Mutations in a minibinder against profilin

The target was an animal profilin, a small actin-binding protein. Its site lay mainly on the helices near the two ends of the chain, where hydrophobic side chains sat beside a patch of charged ones.

The target sequence was: MNNQTQTLLQECLVSTGHVECCAIFRRKDILLRANSNGFTLSIQEMEDLSNTFSNLSETHSRGILLKDTNYKVIRADKYSIYGKKGKEGLVMIRTSILIILALYSADMYPSIVVEAVEKLGDYLREKGK

The starting minibinder, 86 residues long, was: MEELVRRIARAARRHGLDANEEFYEAARDILTRFRRRGMSEEEIERVIQDENGEPSLLFLEFVEKMAAYKRLLRGLTPEELSEILN

Predicted starting complex, target first:
């Protein structure tokens, strides 16, 4: 019923209590692999998110539009993009295969969300990419 | 670093949490990564401490969860990793 990617998302991201919504998808073929309850991404949304890593300068200047929220990018590098809209925000990281996206609300500490997401990213990159 | 980790562990025990070896390891890992990401000592203190300067329950519970997280990751088999990575 559940795949291992969904288990990983649940245990590593959702269970922290500091992630409002999150998803993991394959970047090359745009395949959603896991998502938190009620949080879906269209193929176009996943393509747009994946493309943010292709043009970091443009991403930094334009921000990231997702689900009618435009997040101001406060950090963007090869592996990680952090965006904010007021006290809400997003953390997105990539491996060679996957993108991990987490959204947090005003009641959540960004540093905790970042730690959970980055630890998972570091682990997956170490093991496969 | 070890003094702060010991303070975190003591605070956890006062709250009834199990500050075992995995908890210590998780706390050390978190603080190390905070510093590697460029967090200042002030930023780190804001995340870990309550208004009295003691490790907050919120942070202590996070350390406990990250210990479980590390256990889950260390337990993944090659077959499970392959399923994740395709």
């Amino acid at each position: 019923m559940n795949n291992q990617t969904q288990t990983l998302l649940q245990e590593c991201l959702v269970s922290t209590g500091h992630v409002e919504c999150c998803a993991i998808f394959r970047r090359k073929d745009i395949l959603l692999r896991a998502n938190s309850n009620g949080f879906t991404l269209s193929i176009q949304e996943m393509e747009d998110l994946s493309n943010t890593f292709s043009n970091l300068s443009e991403t930094h200047s334009r921000g990231i539009l997702l689900k009618d929220t435009n997040y101001k990018v406060i950090r963007a590098d090869k592996y990680s993009i952090y965006g904010k809209k007021g006290k809400e925000g997003l953390v997105m990281i990539r491996t060679s295969i996957l993108i991990i996206l987490a959204l947090y609300s005003a009641d959540m500490y960004p540093s905790i969300v970042v730690e959970a997401v980055e630890k998972l990213g570091d682990y997956l990159r170490e093991k496969g990419k | 670093m070890e003094e702060l980790v010991r303070r975190i562990a003591r605070a956890a025990r006062r709250h009834g949490l199990d500050a075992n070896e995995e908890f210590y390891e998780a706390a050390r890992d978190i603080l190390t990564r905070f510093r590697r990401r460029g967090m200042s000592e002030e930023e780190i203190e804001r995340v870990i401490q309550d208004e009295n300067g003691e490790p907050s329950l919120l942070f202590l519970e996070f350390v406990e969860k990250m210990a479980a997280y590390k256990r889950l990751l260390r337990g993944l088999t090659p077959e499970e990793l392959s399923e994740i990575l395709n």

Every structure and every change in binding described here came from computer prediction, with nothing measured at the bench.

At the start, the binder's fourth helix lay across both terminal helices of the target. Its second helix faced the region around target Glu115, and its fifth reached target Gln4, Leu8 and Tyr123. Each trial made a mutation in the baseline, meaning the best design up to that point, and the mutation was carried forward only if the prediction improved.

1. N86D changed the binder's last residue, a loop asparagine that only grazed target Arg26 and Arg33. The variant's affinity for the target was estimated to be lower than that of the baseline. It could not be placed reliably on profilin, so there were no contacts to explain why an acid near arginines did not help. Asn86 stayed.

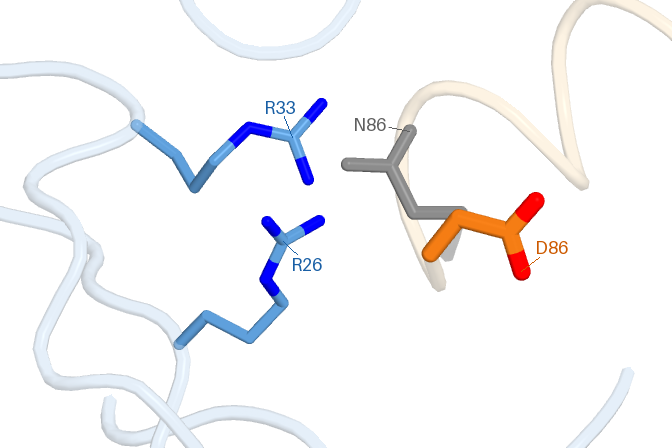
N86D is shown beside target Arg26 and Arg33, with the old side chain in gray, the new one in orange and the target's residues in blue. Dashes in these pictures mark polar contacts in a single prediction; the text follows the consensus of the predictions, so the two can differ.

2. R37H, in the second helix, replaced an arginine that rested against target Val114 and formed a salt bridge with target Glu115. Predicted affinity, with the baseline as reference, decreased, and the mutation was dropped. The modelled complex was too uncertain to read. Histidine is shorter than arginine and mostly uncharged, so it was probably a poorer partner for the glutamate.

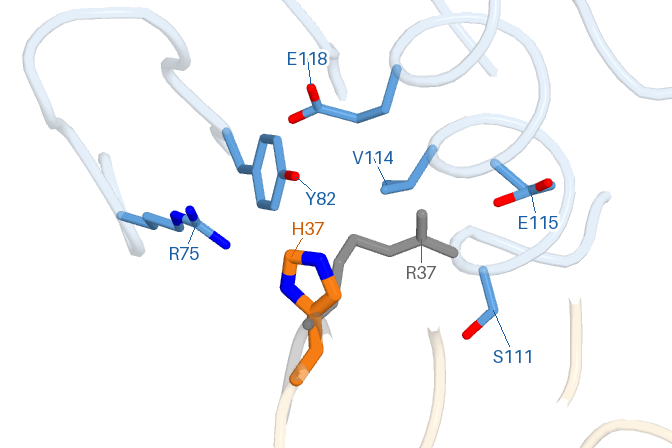
R37H is overlaid on the baseline's pose, near target Arg75, Val114, Glu115 and Glu118.

3. E80D shortened an acidic side chain in the fifth helix that lay against target Gln4. With E80D introduced, the computed affinity rose, and this variant became the baseline. Asp80 still touched Gln4, while binder Glu83 gained contact with target Asn3 and a hydrogen bond to the Gln4 backbone. Farther off, binder Val47 met target Ser111. The shorter acid may have let the helix settle more closely against the start of the target chain.

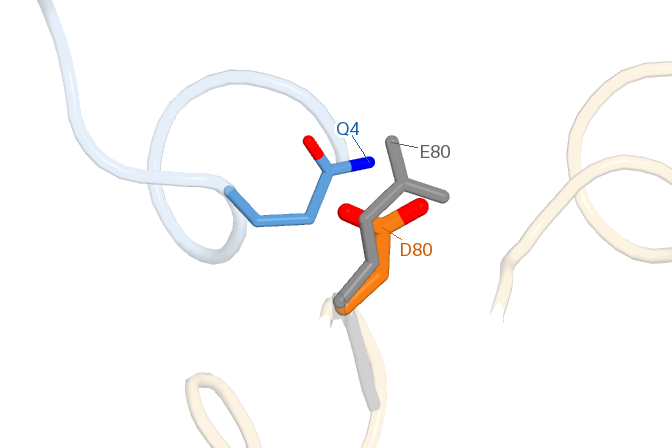
E80D is shown with target Gln4.

4. F34W enlarged a second-helix ring that had only brushed target Ser111 and Glu115. Judged against the baseline, the variant's predicted hold on the target was looser, so Phe34 remained. The tryptophan did lean on Ser111, but binder Arg37 lost its salt bridge to Glu115. The added bulk seemed to have bought a contact at the cost of a more valuable charge pair.

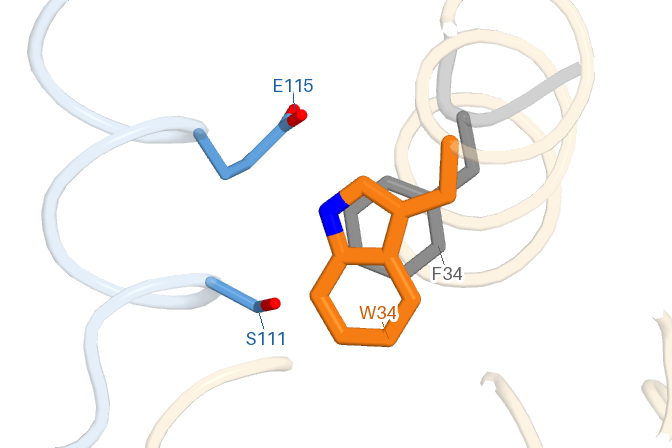
F34W is shown with target Ser111 and Glu115.

5. L73I altered a fourth-helix leucine that sat against target Tyr123 and made a backbone hydrogen bond to it. The variant's affinity was estimated to be below the baseline's, and the leucine was kept. Isoleucine touched target Tyr123 and Lys127 but lacked the hydrogen bond. Among other shifts, binder Tyr69 lost its bond to the backbone of target Ala116. Isoleucine branches closer to the main chain, which may have suited this helical position less well.

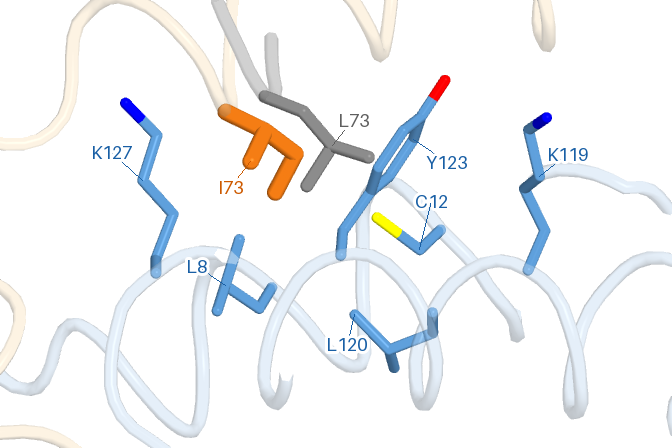
L73I is shown among target Leu8, Cys12, Leu120, Tyr123 and Lys127.

6. L73A cut the same leucine, the partner of target Tyr123, back to a methyl group. Modelled affinity decreased sharply relative to the baseline, which stayed as it was. No dependable arrangement of the complex emerged. Alanine is comfortable in helices, so the likelier cause was the loss of hydrophobic bulk against the target's ring.

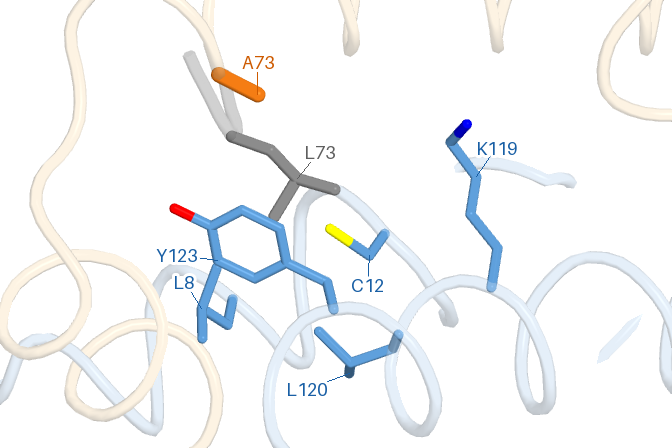
L73A is overlaid on the baseline's pose, near target Leu8, Cys12, Leu120 and Tyr123.

7. V47N put a polar amide in the third helix, where valine had touched target Ser111. With V47N introduced, the predicted affinity fell, and the mutation was set aside. The asparagine found no lasting partner on the target. Binder Arg37 also left target Val114 and Glu115 and came up against the like charge of target Arg75. The small nonpolar valine may have helped to keep this edge of the interface aligned.

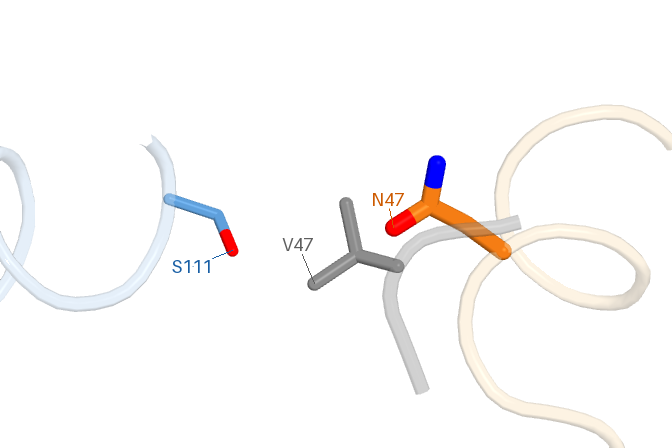
V47N is shown with target Ser111.

8. R37F put an aromatic ring in place of the arginine that touched target Val114 and paired with target Glu115. The variant's modelled hold was looser than the baseline's, so Arg37 stayed. Phenylalanine lay against target Arg75, Tyr82, Val114 and Glu118, yet it could not form the salt bridge. Taken with the histidine result, this suggested that a long, positively charged side chain mattered more here than broad contact.

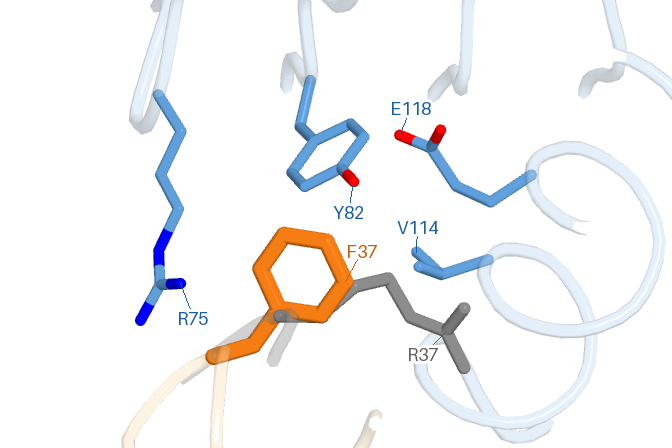
R37F is shown with the earlier binder laid onto the new pose, beside target Arg75, Tyr82, Val114 and Glu118.

9. K70A trimmed a fourth-helix lysine that had no consistent contact with the target. The variant's affinity was estimated to be far higher than that of the baseline, which it replaced. Ala70 itself only skimmed target Lys119. Elsewhere, binder Arg37 gained a backbone hydrogen bond to target Arg75, and binder Glu83 gained a salt bridge with target Arg33 and a hydrogen bond to the backbone of target Thr5. Removing a positive charge near Lys119 may have eased repulsion, and alanine may have steadied the helix, though the contacts established neither.

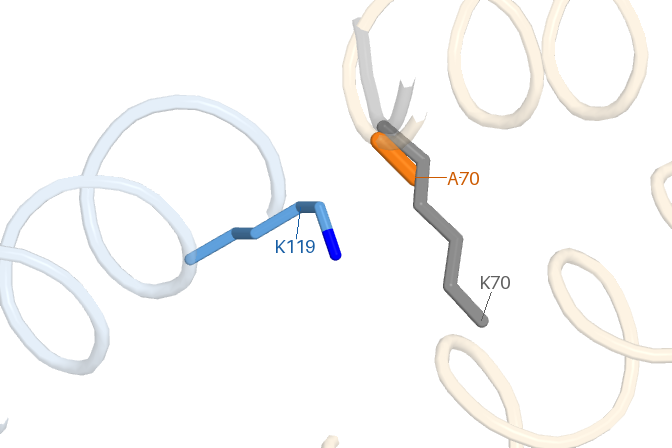
K70A is shown with target Lys119.

10. L73P placed proline in the fourth helix, where leucine met target Tyr123 through both side chain and backbone. Predicted affinity, with the new baseline as reference, decreased steeply, and the mutation was discarded. The binder's position on the target was left uncertain. Proline lacks the amide hydrogen that a helix relies on, so it probably distorted the backbone as well as removing the leucine's bulk.

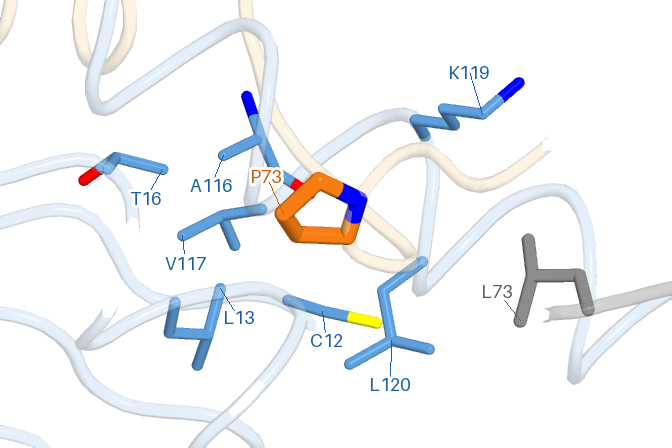
L73P is overlaid on the baseline's pose, near target Cys12, Thr16, Ala116, Lys119 and Leu120.

11. F62I exchanged a fourth-helix phenylalanine that rested on target Ile112 and Glu115. With F62I introduced, the computed affinity fell a long way, and Phe62 was retained. Isoleucine reached only Ile112, a residue with which binder Leu58 now lost contact. Binder Glu83 also lost its links to target Thr5 and Arg33. The broad, flat ring apparently covered this surface in a way that a smaller, branched side chain could not.

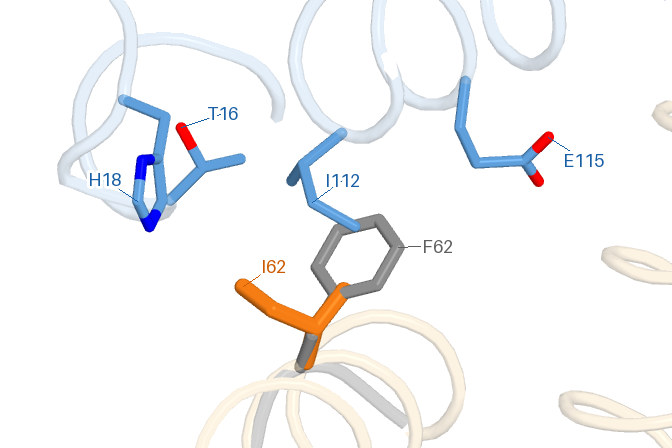
F62I is shown with target Thr16, His18, Ile112 and Glu115.

12. L73I came up again, now alongside binder Ala70, with the leucine still touching and hydrogen-bonded to target Tyr123. Judged against this baseline, the predicted hold was far looser, so Leu73 stayed. This time isoleucine preserved both interactions, but the links that binder Arg37 and Glu83 had gained with K70A disappeared. A lost bond to Tyr123 therefore could not explain both isoleucine results, and a subtler preference for leucine's shape seemed more likely.

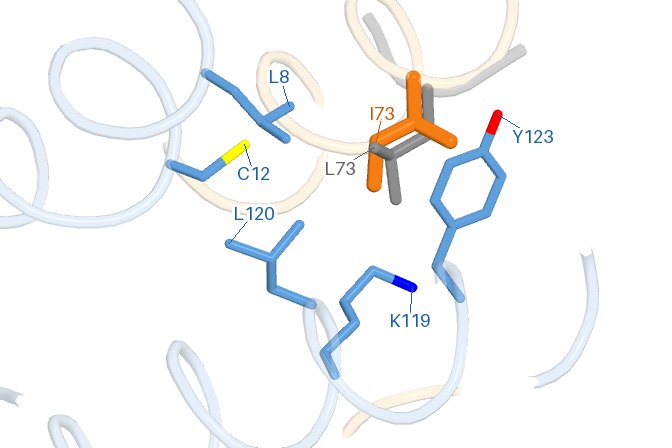
L73I is shown among target Leu8, Cys12, Lys119, Leu120 and Tyr123.

13. L72Y changed the neighbouring fourth-helix leucine, which touched target Glu11. The variant's affinity was estimated to be higher than the baseline's, and the mutation was carried forward. Tyrosine spread across target Thr7, Leu8, Glu11 and Cys12, and hydrogen-bonded to target Gln4 and the Leu8 backbone. Binder Glu83 lost its bond to target Thr5 and its salt bridge to target Arg33, and binder Ile84 lost a backbone bond to that arginine. A ring with a polar tip probably suited this partly polar helix face well enough to outweigh those losses.

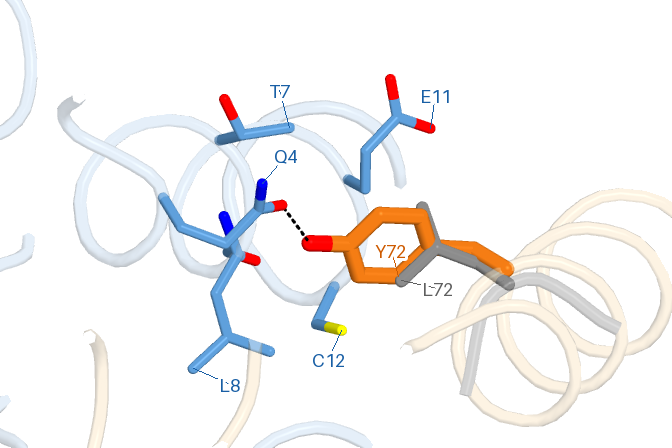
L72Y is shown with target Gln4, Thr7, Leu8, Glu11 and Cys12.

14. E83W replaced a fifth-helix glutamate that touched target Gln4, bonded to its backbone, and made a backbone hydrogen bond to target Arg33. Predicted affinity was roughly maintained, and the baseline did not change. Tryptophan still touched Gln4 and made backbone bonds to target Asn2 and Arg33. Binder Arg36 gained a salt bridge with target Asp122, while binder Tyr72 lost its bond to Gln4. The gains and losses may simply have cancelled.

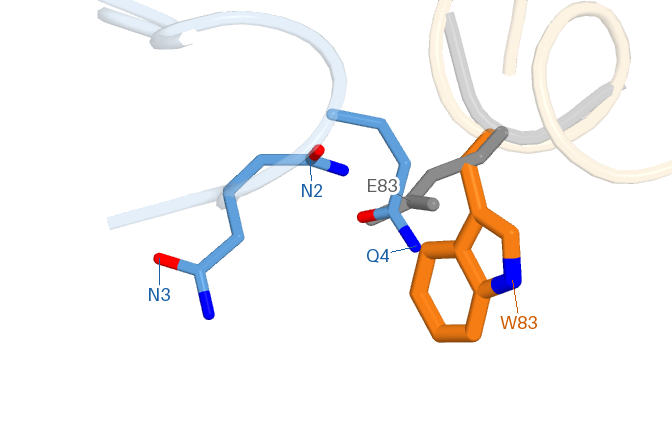
E83W is shown with target Asn2, Asn3 and Gln4.

15. R33Y changed the binder's own Arg33, in the second helix, which lay against target Glu115 and Lys119 and formed salt bridges with target Glu115 and Asp122. With R33Y introduced, the modelled affinity fell, and the arginine was kept. Tyrosine touched target Glu115 and Glu118 and hydrogen-bonded to Asp122. On so acidic a patch, a neutral hydroxyl was probably an inadequate substitute for a positive charge.

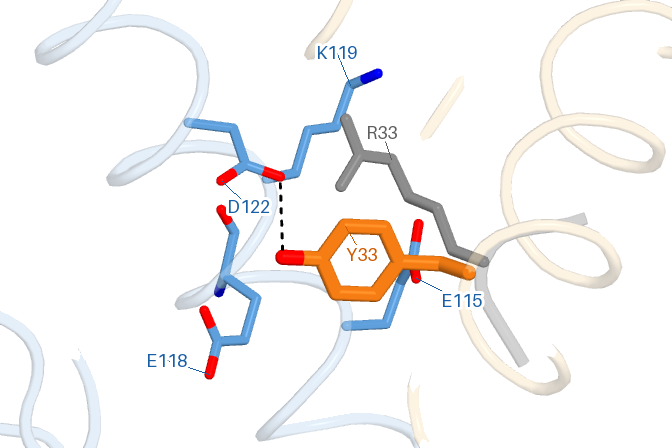
R33Y is shown with target Glu115, Glu118, Lys119 and Asp122.

16. D80L put a hydrophobic side chain in the fifth helix, where aspartate by now both touched and hydrogen-bonded to target Gln4. The predicted hold was neither clearly firmer nor looser than the baseline's, so Asp80 remained. Leucine still lay against Gln4, but the hydrogen bonds to that residue from binder positions 72, 80 and 83 were gone. A new salt bridge between binder Arg36 and target Asp122 may have compensated.

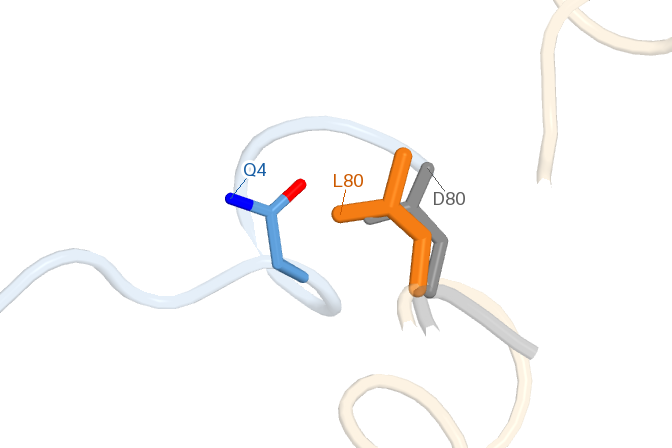
D80L is shown with target Gln4.

The best design overall was the K70A/L72Y/E80D variant from trial 13. Its interface was modelled with confidence, and its predicted binding was far better than that of the starting design.

Its sequence was: MEELVRRIARAARRHGLDANEEFYEAARDILTRFRRRGMSEEEIERVIQDENGEPSLLFLEFVEKMAAYARYLRGLTPEDLSEILN

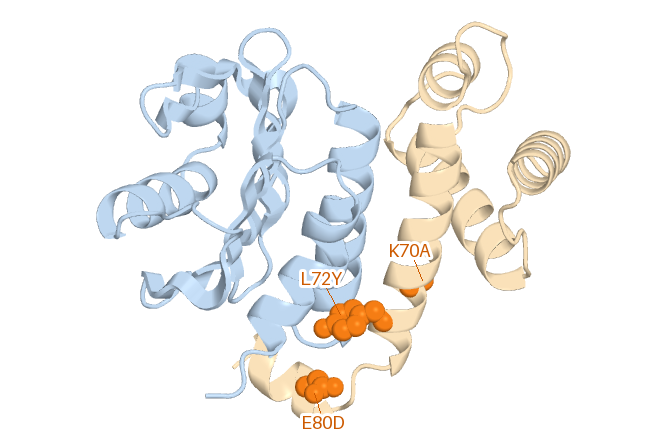
The whole K70A/L72Y/E80D complex is shown with the target in pale blue, the binder in pale orange and the side chains that differ from the start as orange spheres.

So what did this target want from a binder? Along the fourth helix, the predictions favored large side chains of particular shapes: Phe62 over target Ile112 and Glu115, Tyr72 along the target's first helix, and Leu73 against target Tyr123. Binder Tyr69 also bridged the target's two helices, although no mutation tested it. At binder position 70, near target Lys119, a small neutral alanine was much preferred to lysine.

Beside that core, the predictions favored arginines at binder positions 33 and 37, facing the acidic patch of target Glu115 and Asp122, and a nonpolar Val47 against target Ser111. The fifth helix was more tolerant. Aspartate did better than glutamate at binder position 80, but leucine later did about as well, and position 83 accepted tryptophan.

The changes to avoid, on these predictions, were shrinking or reshaping binder Leu73, removing the ring at position 62, giving up either arginine's charge, or introducing tryptophan at 34, asparagine at 47 or aspartate at 86. Extra contact did not seem to help when it came at the cost of the salt bridge to target Glu115.